Engineer: The target is a transglycosylase from Paenibacillus alvei.

Target sequence: MSGIVTTCDTGCGKQFTIDDFQHLDVDNGKVKTYFICPHCKQEYLVFYADDEVRRLQWNIGVVQQLFADPRANHIEAARMESKIKEAIKARMDELRIQIEGEATT

Starting minibinder: MKKKLGKKKLIKFFRKVLILITTFPDKKTKRPFLQIAEQVMEMMEEYFEENKDSGGKDIESLRANFEYFKKKFEEFRKKR

Computed backbone of the complex, before any changes:
Amino acid sequence: MSGIVTTCDTGCGKQFTIDDFQHLDVDNGKVKTYFICPHCKQEYLVFYADDEVRRLQWNIGVVQQLFADPRANHIEAARMESKIKEAIKARMDELRIQIEGEATT
Amino acid sequence: MKKKLGKKKLIKFFRKVLILITTFPDKKTKRPFLQIAEQVMEMMEEYFEENKDSGGKDIESLRANFEYFKKKFEEFRKKR
């Protein structure tokens, strides 16, 4: 079963394949999305999500499809995308702190 | 390091990567994710070449999403 090839840069250095991201329920409706090197088990976090992040990701996906519609207002779509992107980043940052307990210092 | 995915799986994965490239993966993941995104880009180029004579709203929409993706990929790559 072949997939997309990447390199385990912060682990064993070997190449490995993925064909989808992994999902793990980590706390009360919060889901970790990641991929993992099968050789050394190094995890590569993509993001944590809760219901709010999932809703925002649906919304930004809808907005991004507006760029494919020549009748849509692309300037307004870009403004909407930027606003949703900042909201996603803010909530993902909060979730990461809550789940990992990471201090910025 | 060219890999074959089924067309449906490729398009599904491309859409996931498009959302993710706009939402800032973890620092440790950035370079492996760039490699993933680059291969997705190559696979999508091949998909469009194989379907260059196809018309229709679904394919035109996907191509526009792909042009947007290429723009975001370059922005993401430059940020390091």

Analyst: All structures and binding effects discussed here are computed predictions, not measurements.

Engineer: What do the binder swaps Lys3Arg and Ile36Pro do?

Analyst: Predicted affinity is far lower, so the starting design remains the incumbent. Lys3 only grazes the target, but Ile36, in helix 2, rests against target Ile4, Thr6, Ile18 and Phe35. Proline lacks the backbone NH a helix needs and may distort this one, though the variant has no reliable binding pose to inspect.

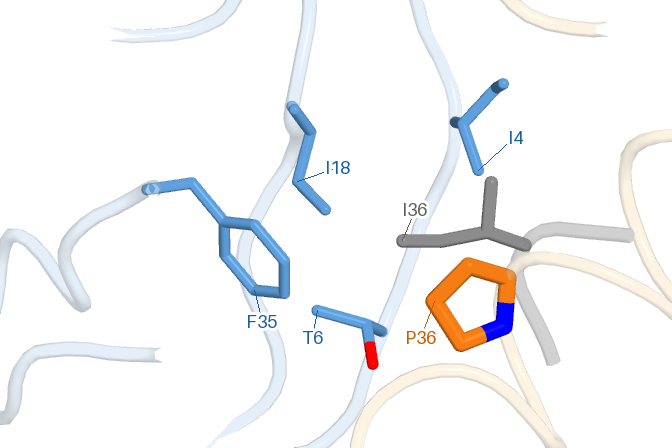
Ile36Pro, with the old side chain gray, the new one orange, and target Ile4, Thr6, Ile18 and Phe35 blue. Each close-up shows one of several predicted models, with close polar atoms joined by dashes; only those that persist from model to model count as bonds in the text.

Engineer: How about Phe13Tyr with Pro32Trp?

Analyst: The pair scores about level and is not kept. In helix 1, Tyr13 adds hydrogen bonds to target Asp20 and the Asp19 backbone, while binder Lys9 and Lys16 lose their salt bridges to those aspartates. In helix 2, Trp32 trades target Thr6 and Asp9 for Val46. Gains and losses may cancel.

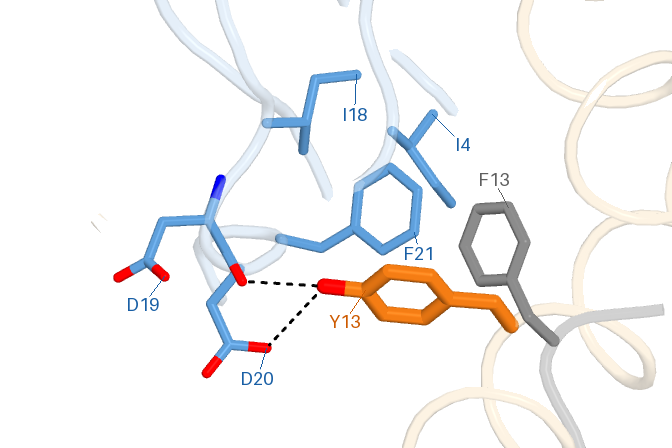
Phe13Tyr beside target Ile4, Asp19, Asp20 and Phe21.

Engineer: And Leu5Ala with Gln35Phe?

Analyst: They are predicted to be tolerated, without displacing the incumbent. Binder loop residue 5 loses its contact with target Ile4. Phe35 lies against target Thr6 and Thr7 where glutamine makes hydrogen bonds, so packing may compensate for the polar contacts.

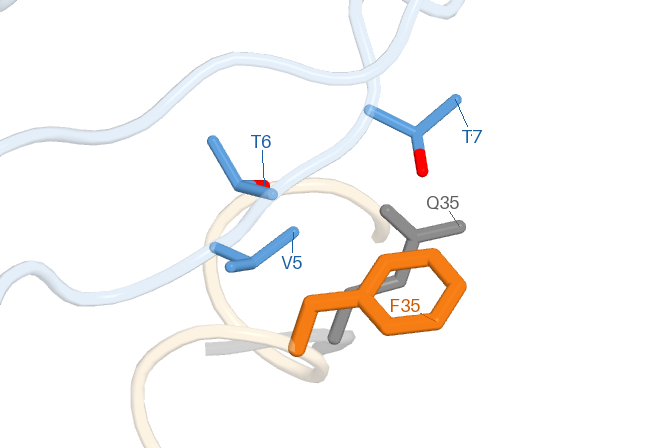
Gln35Phe beside target Val5, Thr6 and Thr7.

Engineer: What happens with Pro32Gln and Tyr68His?

Analyst: This step ranks higher and becomes the incumbent. Gln32 retains proline's packing against target Phe35 and Tyr44 while hydrogen bonding to Asp9 and the Thr7 backbone. In helix 3, the smaller His68 keeps tyrosine's contact with target Phe67 and its bond to Glu81. Binder Ile19 also gains target Ile60 and Gly61. The new polar bonds plausibly help, but neither swap can be credited alone.

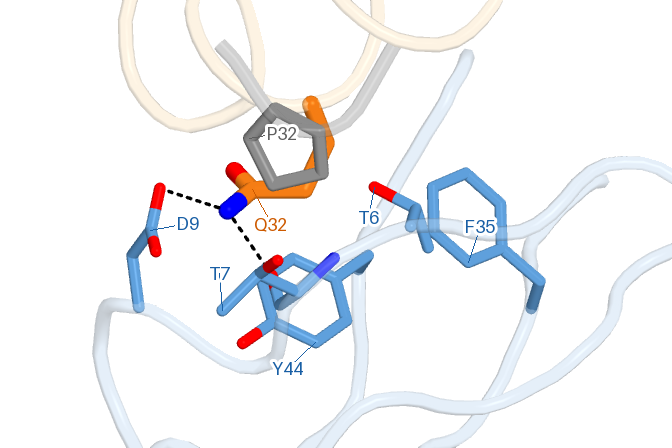
Pro32Gln among target Thr7, Asp9, Phe35 and Tyr44.

Engineer: How do Ile19Gln and Thr23Met fare?

Analyst: They score far below the incumbent. In helix 1, Ile19's packing against target Gln57, Ile60 and Gly61 gives way to a hydrogen bond with the Gln57 backbone. Met23 keeps target Ile88, leaves Lys85 and reaches Phe47, Gln57 and Met92. Polarity at 19 or extra length at 23 could be responsible.

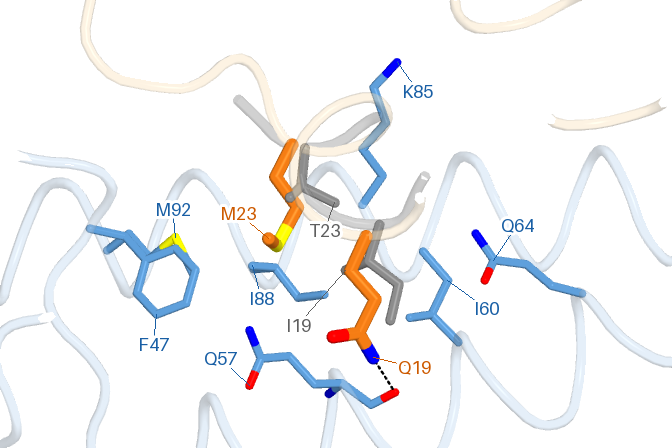
Thr23Met and Ile19Gln near target Phe47, Gln57, Ile60, Ile88 and Met92.

Engineer: What about Leu18Arg, Gln32Ile, Ser61Thr and Asn65Ala?

Analyst: The combination is predicted to be severely damaging. Ile32 still meets target Phe35 and Tyr44, but its hydrocarbon side chain cannot bond to Thr7 or Asp9. Ala65 loses asparagine's bonds to target Gln64 and Gln65. Arg18 adds a bond to the target's Gln64 backbone, and Thr61 remains peripheral. Binder Thr22 also loses target Gln64 and Glu81, leaving several possible causes.

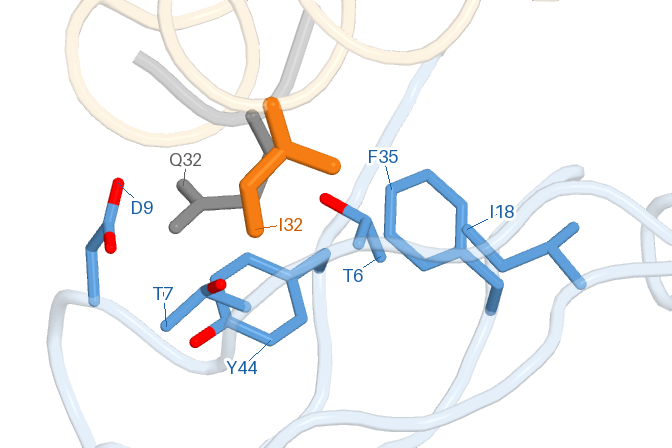
Gln32Ile among target Thr6, Thr7, Asp9, Phe35 and Tyr44.

Engineer: And Leu10Val with Phe33Tyr?

Analyst: Predicted affinity is lower. Binder position 10 has no lasting target contact either way. Tyr33 keeps phenylalanine's packing against target Val46 and adds a bond to its backbone, so the contacts do not explain the decline.

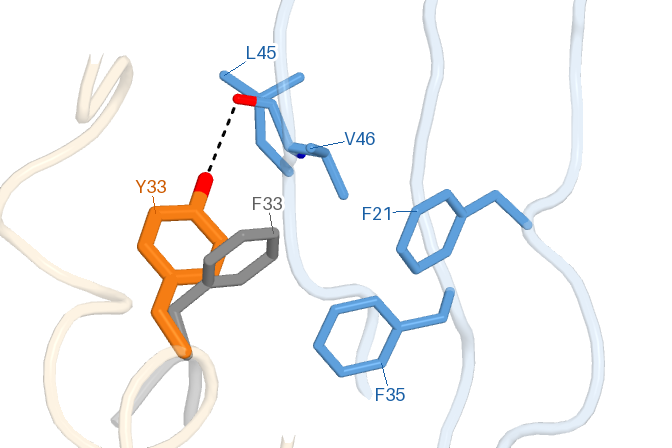
Phe33Tyr near target Phe21, Phe35, Leu45 and Val46.

Engineer: What comes of Leu20Ile, Thr29Ala, Gln39Asn and Asn65Gly?

Analyst: They rank about equal, and the incumbent stays. Ile20 covers target Phe21, Val46 and Phe47 as leucine does, and Asn39 preserves the bond to the target's Val5 backbone. Ala29 loses target Phe35 and the Leu45 backbone bond. Gly65 gives up asparagine's bonds too, suggesting that their loss alone does not explain the earlier Ala65 result.

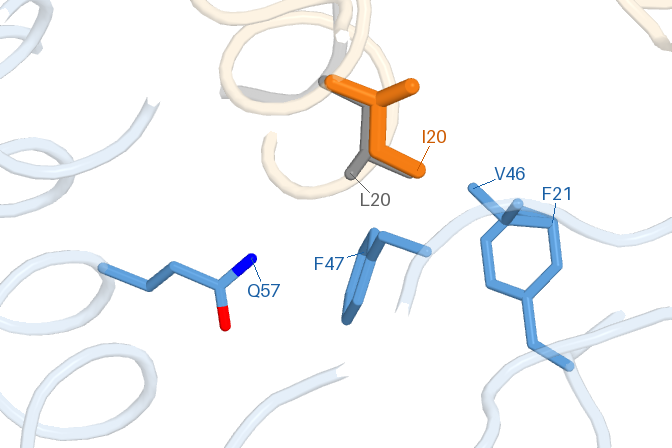
Leu20Ile beside target Phe21, Val46 and Phe47.

Engineer: How about Leu20Phe with Phe33Trp?

Analyst: That pair ranks lower. Phe20 keeps target Val46 but loses Phe21 and Phe47, while Trp33 adds target Phe21 to its Val46 contact. Binder Gln32 and Gln35 lose bonds to target Asp9 and Thr7, respectively. Enlarging both side chains may crowd their shared hydrophobic patch.

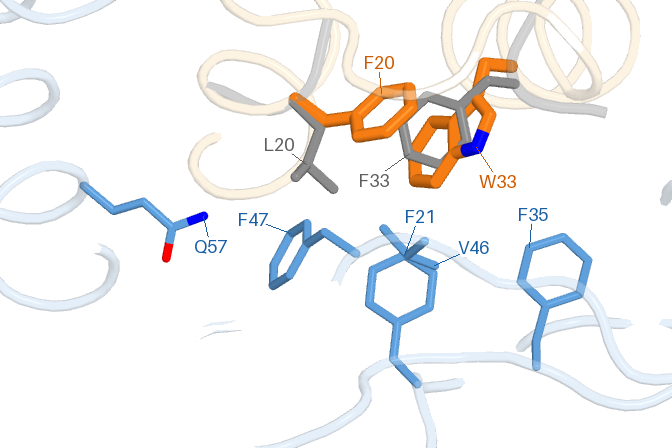
Leu20Phe and Phe33Trp near target Phe21, Val46 and Phe47.

Engineer: What do Leu18Thr and Gln32Asn do?

Analyst: Predicted affinity is essentially unchanged, and neither is kept. Thr18 retains little of leucine's contact with target Gln64. Asn32 bonds to target Thr6 in place of Asp9, preserving the Thr7 backbone bond and the packing against Phe35 and Tyr44. Either amide seems to suit this site.

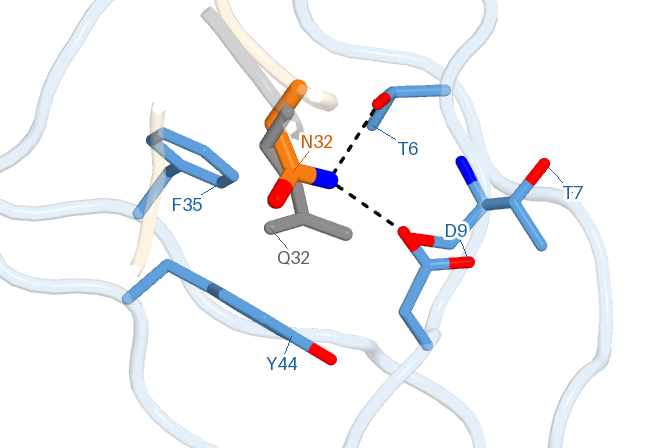
Gln32Asn among target Thr6, Thr7, Asp9, Phe35 and Tyr44.

Engineer: And Leu10Arg with Asn65Ile?

Analyst: This step scores far below the incumbent. Ile65 replaces hydrogen bonds to target Gln64 and Gln65 with packing, and binder Thr22 again loses target Gln64 and Glu81. Arg10, like leucine, has no stable target contact, though its charge might disturb the binder's own fold.

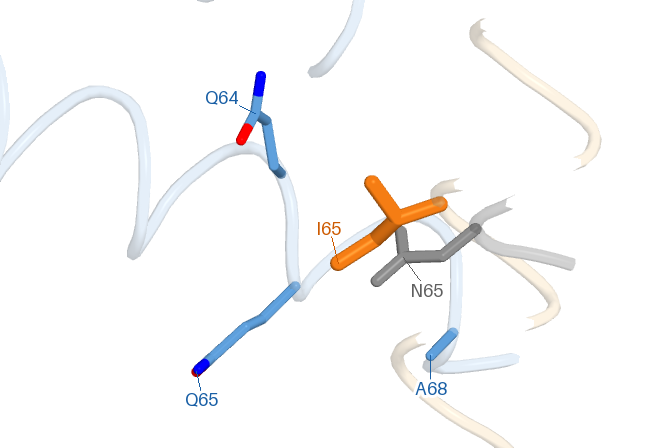
Asn65Ile beside target Gln64, Gln65 and Ala68.

Engineer: What about Ser61Thr with His68Ser?

Analyst: They are predicted to be damaging. Binder residue 61 only brushes the target in either form. Ser68 loses histidine's packing against target Phe67 and its bond to Glu81, probably because serine is too short to reach.

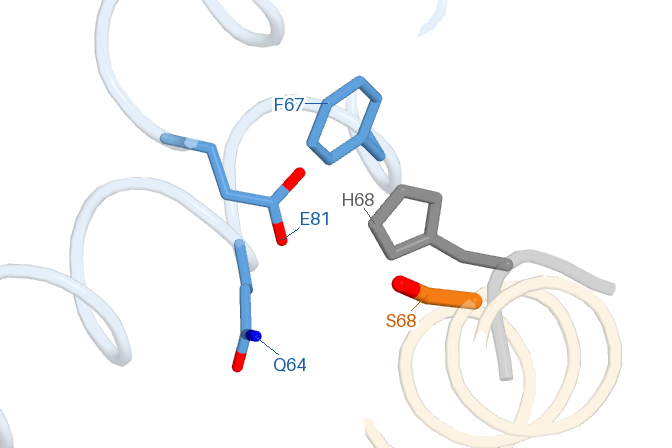
His68Ser near target Gln64, Phe67 and Glu81.

Engineer: How do Ile19Met and Ala64Gly compare?

Analyst: They score on a par with the incumbent, which stays. Met19 keeps target Gln57 but loses Ile60 and Gly61, and Gly64 has only a faint remnant of alanine's contact with target Ala68. Losing that packing at 19 therefore seems insufficient to explain the earlier Gln19 result.

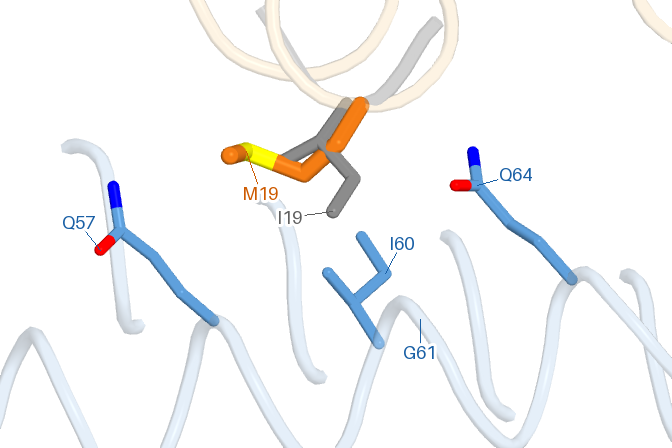
Ile19Met beside target Gln57, Ile60 and Gly61.

Engineer: What happens with Gln39His and Val40Pro?

Analyst: Predicted affinity is much lower. His39 loses glutamine's bond to the target's Val5 backbone and most of its packing, while position 40 loses its slight contact with target Ile4. The missing bond may matter, as may another proline within helix 2.

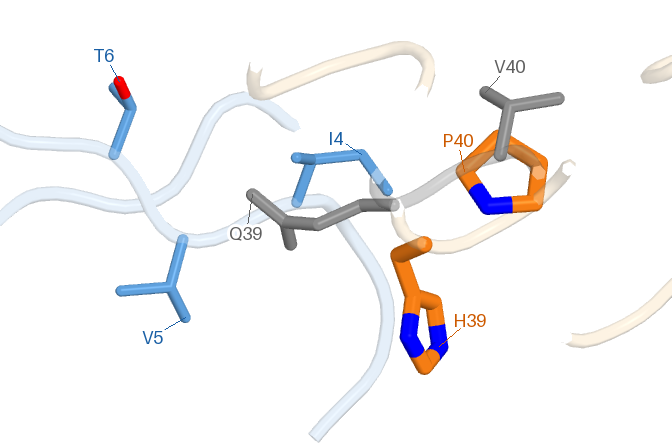
Gln39His and Val40Pro beside target Ile4, Val5 and Thr6.

Engineer: And Ile19Tyr with Met43Phe?

Analyst: The design ranks lower. Tyr19 keeps only target Gln57, while Phe43 settles against target Ile4, which methionine merely grazes in the incumbent. Met19 is tolerated with the same lost contacts, so aromatic bulk at either position is a possible cause.

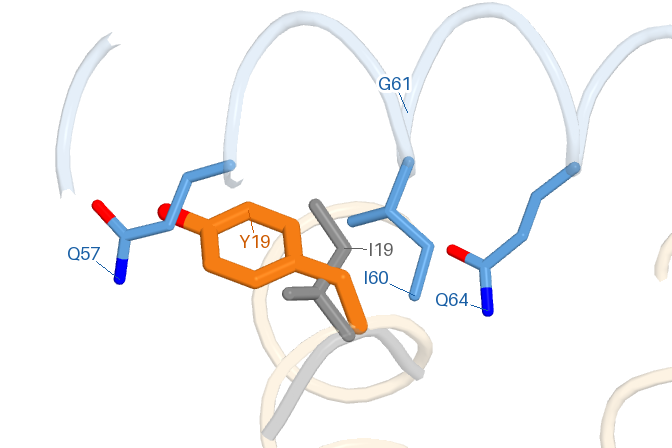
Ile19Tyr beside target Gln57, Ile60 and Gly61.

Engineer: What about Phe13Trp with Gln35Glu?

Analyst: The pair is predicted to be advantageous, and both swaps enter the incumbent. Trp13 keeps target Ile4 and Phe21 and exchanges Asp20 for Ile18, giving its larger ring more hydrophobic surroundings. Glu35 retains the bonds to target Thr6 and the Thr7 backbone and adds one to the Thr7 side chain, a natural donor for a carboxylate. Either swap could supply the gain.

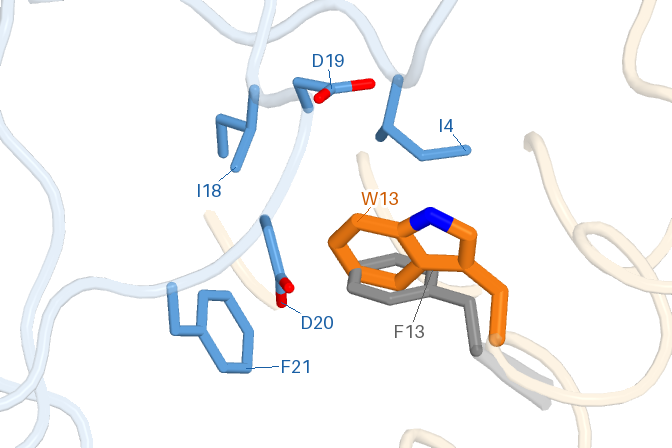
Phe13Trp among target Ile4, Ile18, Asp20 and Phe21.

Engineer: How do Lys2His, Phe24Asp, Lys30Gly and Lys79Ala fare?

Analyst: They score above the incumbent and are all carried forward. Binder positions 2, 24 and 30 have no persistent target contact before or after. Ala79 removes a positive charge near target Lys85 and Lys89, which may ease repulsion. However, binder Lys27 now approaches target Lys89, so that explanation is incomplete.

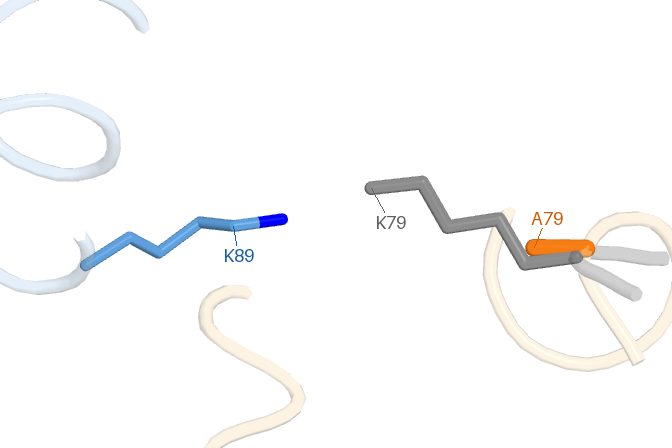
Lys79Ala near target Lys89.

Engineer: What comes of Leu5Tyr, Leu18Ile, Ile19Leu and Thr22Leu?

Analyst: This step ranks far lower. The pose shifts, with Leu19 leaving target Ile60 for Phe47, Val53, Ile88 and Met92, while binder Thr23 and Pro25 lose their packing there. Leu22 lacks threonine's hydroxyl and loses both the bond to target Gln64 and the contact with Glu81. Ile18 also loses target Gln64, and Tyr5 makes only glancing contacts. The new packing may simply displace a more favorable arrangement.

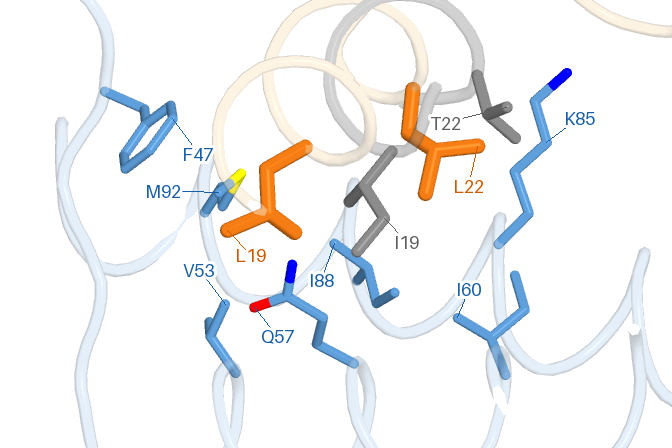
Ile19Leu and Thr22Leu near target Phe47, Val53, Gln57, Lys85, Ile88 and Met92.

Engineer: And Val17Ile with Val40Ile?

Analyst: They are predicted to be tolerated, with no clear gain, and are not kept. Each adds a carbon: Ile17 now just reaches target Phe21, and Ile40 makes fuller contact with target Ile4. There appears to be room here, but little reward for filling it.

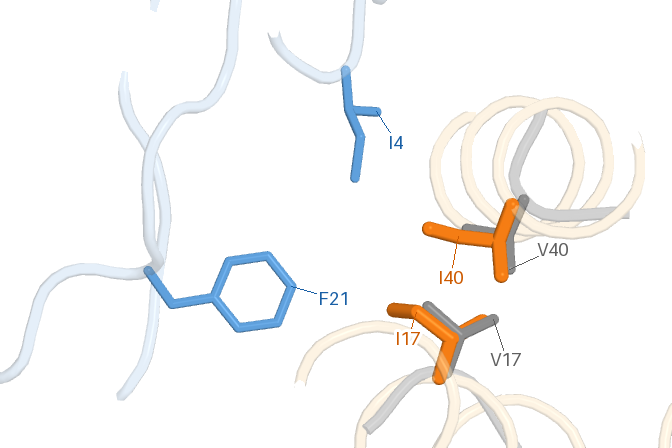
Val40Ile and Val17Ile beside target Ile4 and Phe21.

Engineer: Which design ranks highest overall?

Analyst: The one carrying Pro32Gln, Tyr68His, Phe13Trp, Gln35Glu, Lys2His, Phe24Asp, Lys30Gly and Lys79Ala. Its predicted affinity is far higher than the starting design's, and its interface is modelled with confidence.

Its sequence: MHKKLGKKKLIKWFRKVLILITTDPDKKTGRQFLEIAEQVMEMMEEYFEENKDSGGKDIESLRANFEHFKKKFEEFRKAR

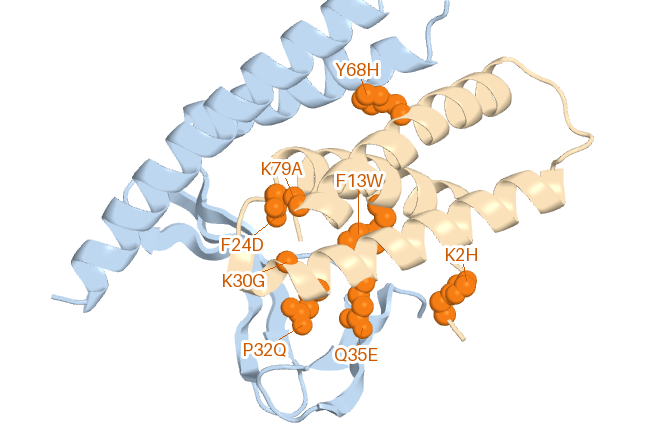
The final complex, with the target pale blue, the binder pale orange and side chains that differ from the start as orange spheres.

Engineer: What does this target want from a binder?

Analyst: The predictions favor hydrophobic cover for target Ile4, Ile18, Phe21 and Val46, supplied by binder Trp13, Leu20, Phe33 and Ile36. Beside that patch, they favor polar side chains along helix 2: an amide at 32, glutamate at 35 and an amide at 39, bonding to the target strand from Val5 to Thr7.

Against the target's helices, they favor isoleucine or methionine at binder position 19, His68 reaching target Phe67 and Glu81, and Thr22 beside target Gln64 and Glu81. Every step that loses the contact between binder residue 22 and target Glu81 ranks lower. A neutral residue at binder position 79 may suit the nearby target lysines.

The predictions argue against proline at binder positions 36 or 40, enlarging 20 and 33 together, and shortening 68 to serine. Replacing binder Leu10 also deserves caution, even though it has no lasting target contact. Because the swaps come in groups, each preference for a single position remains an inference.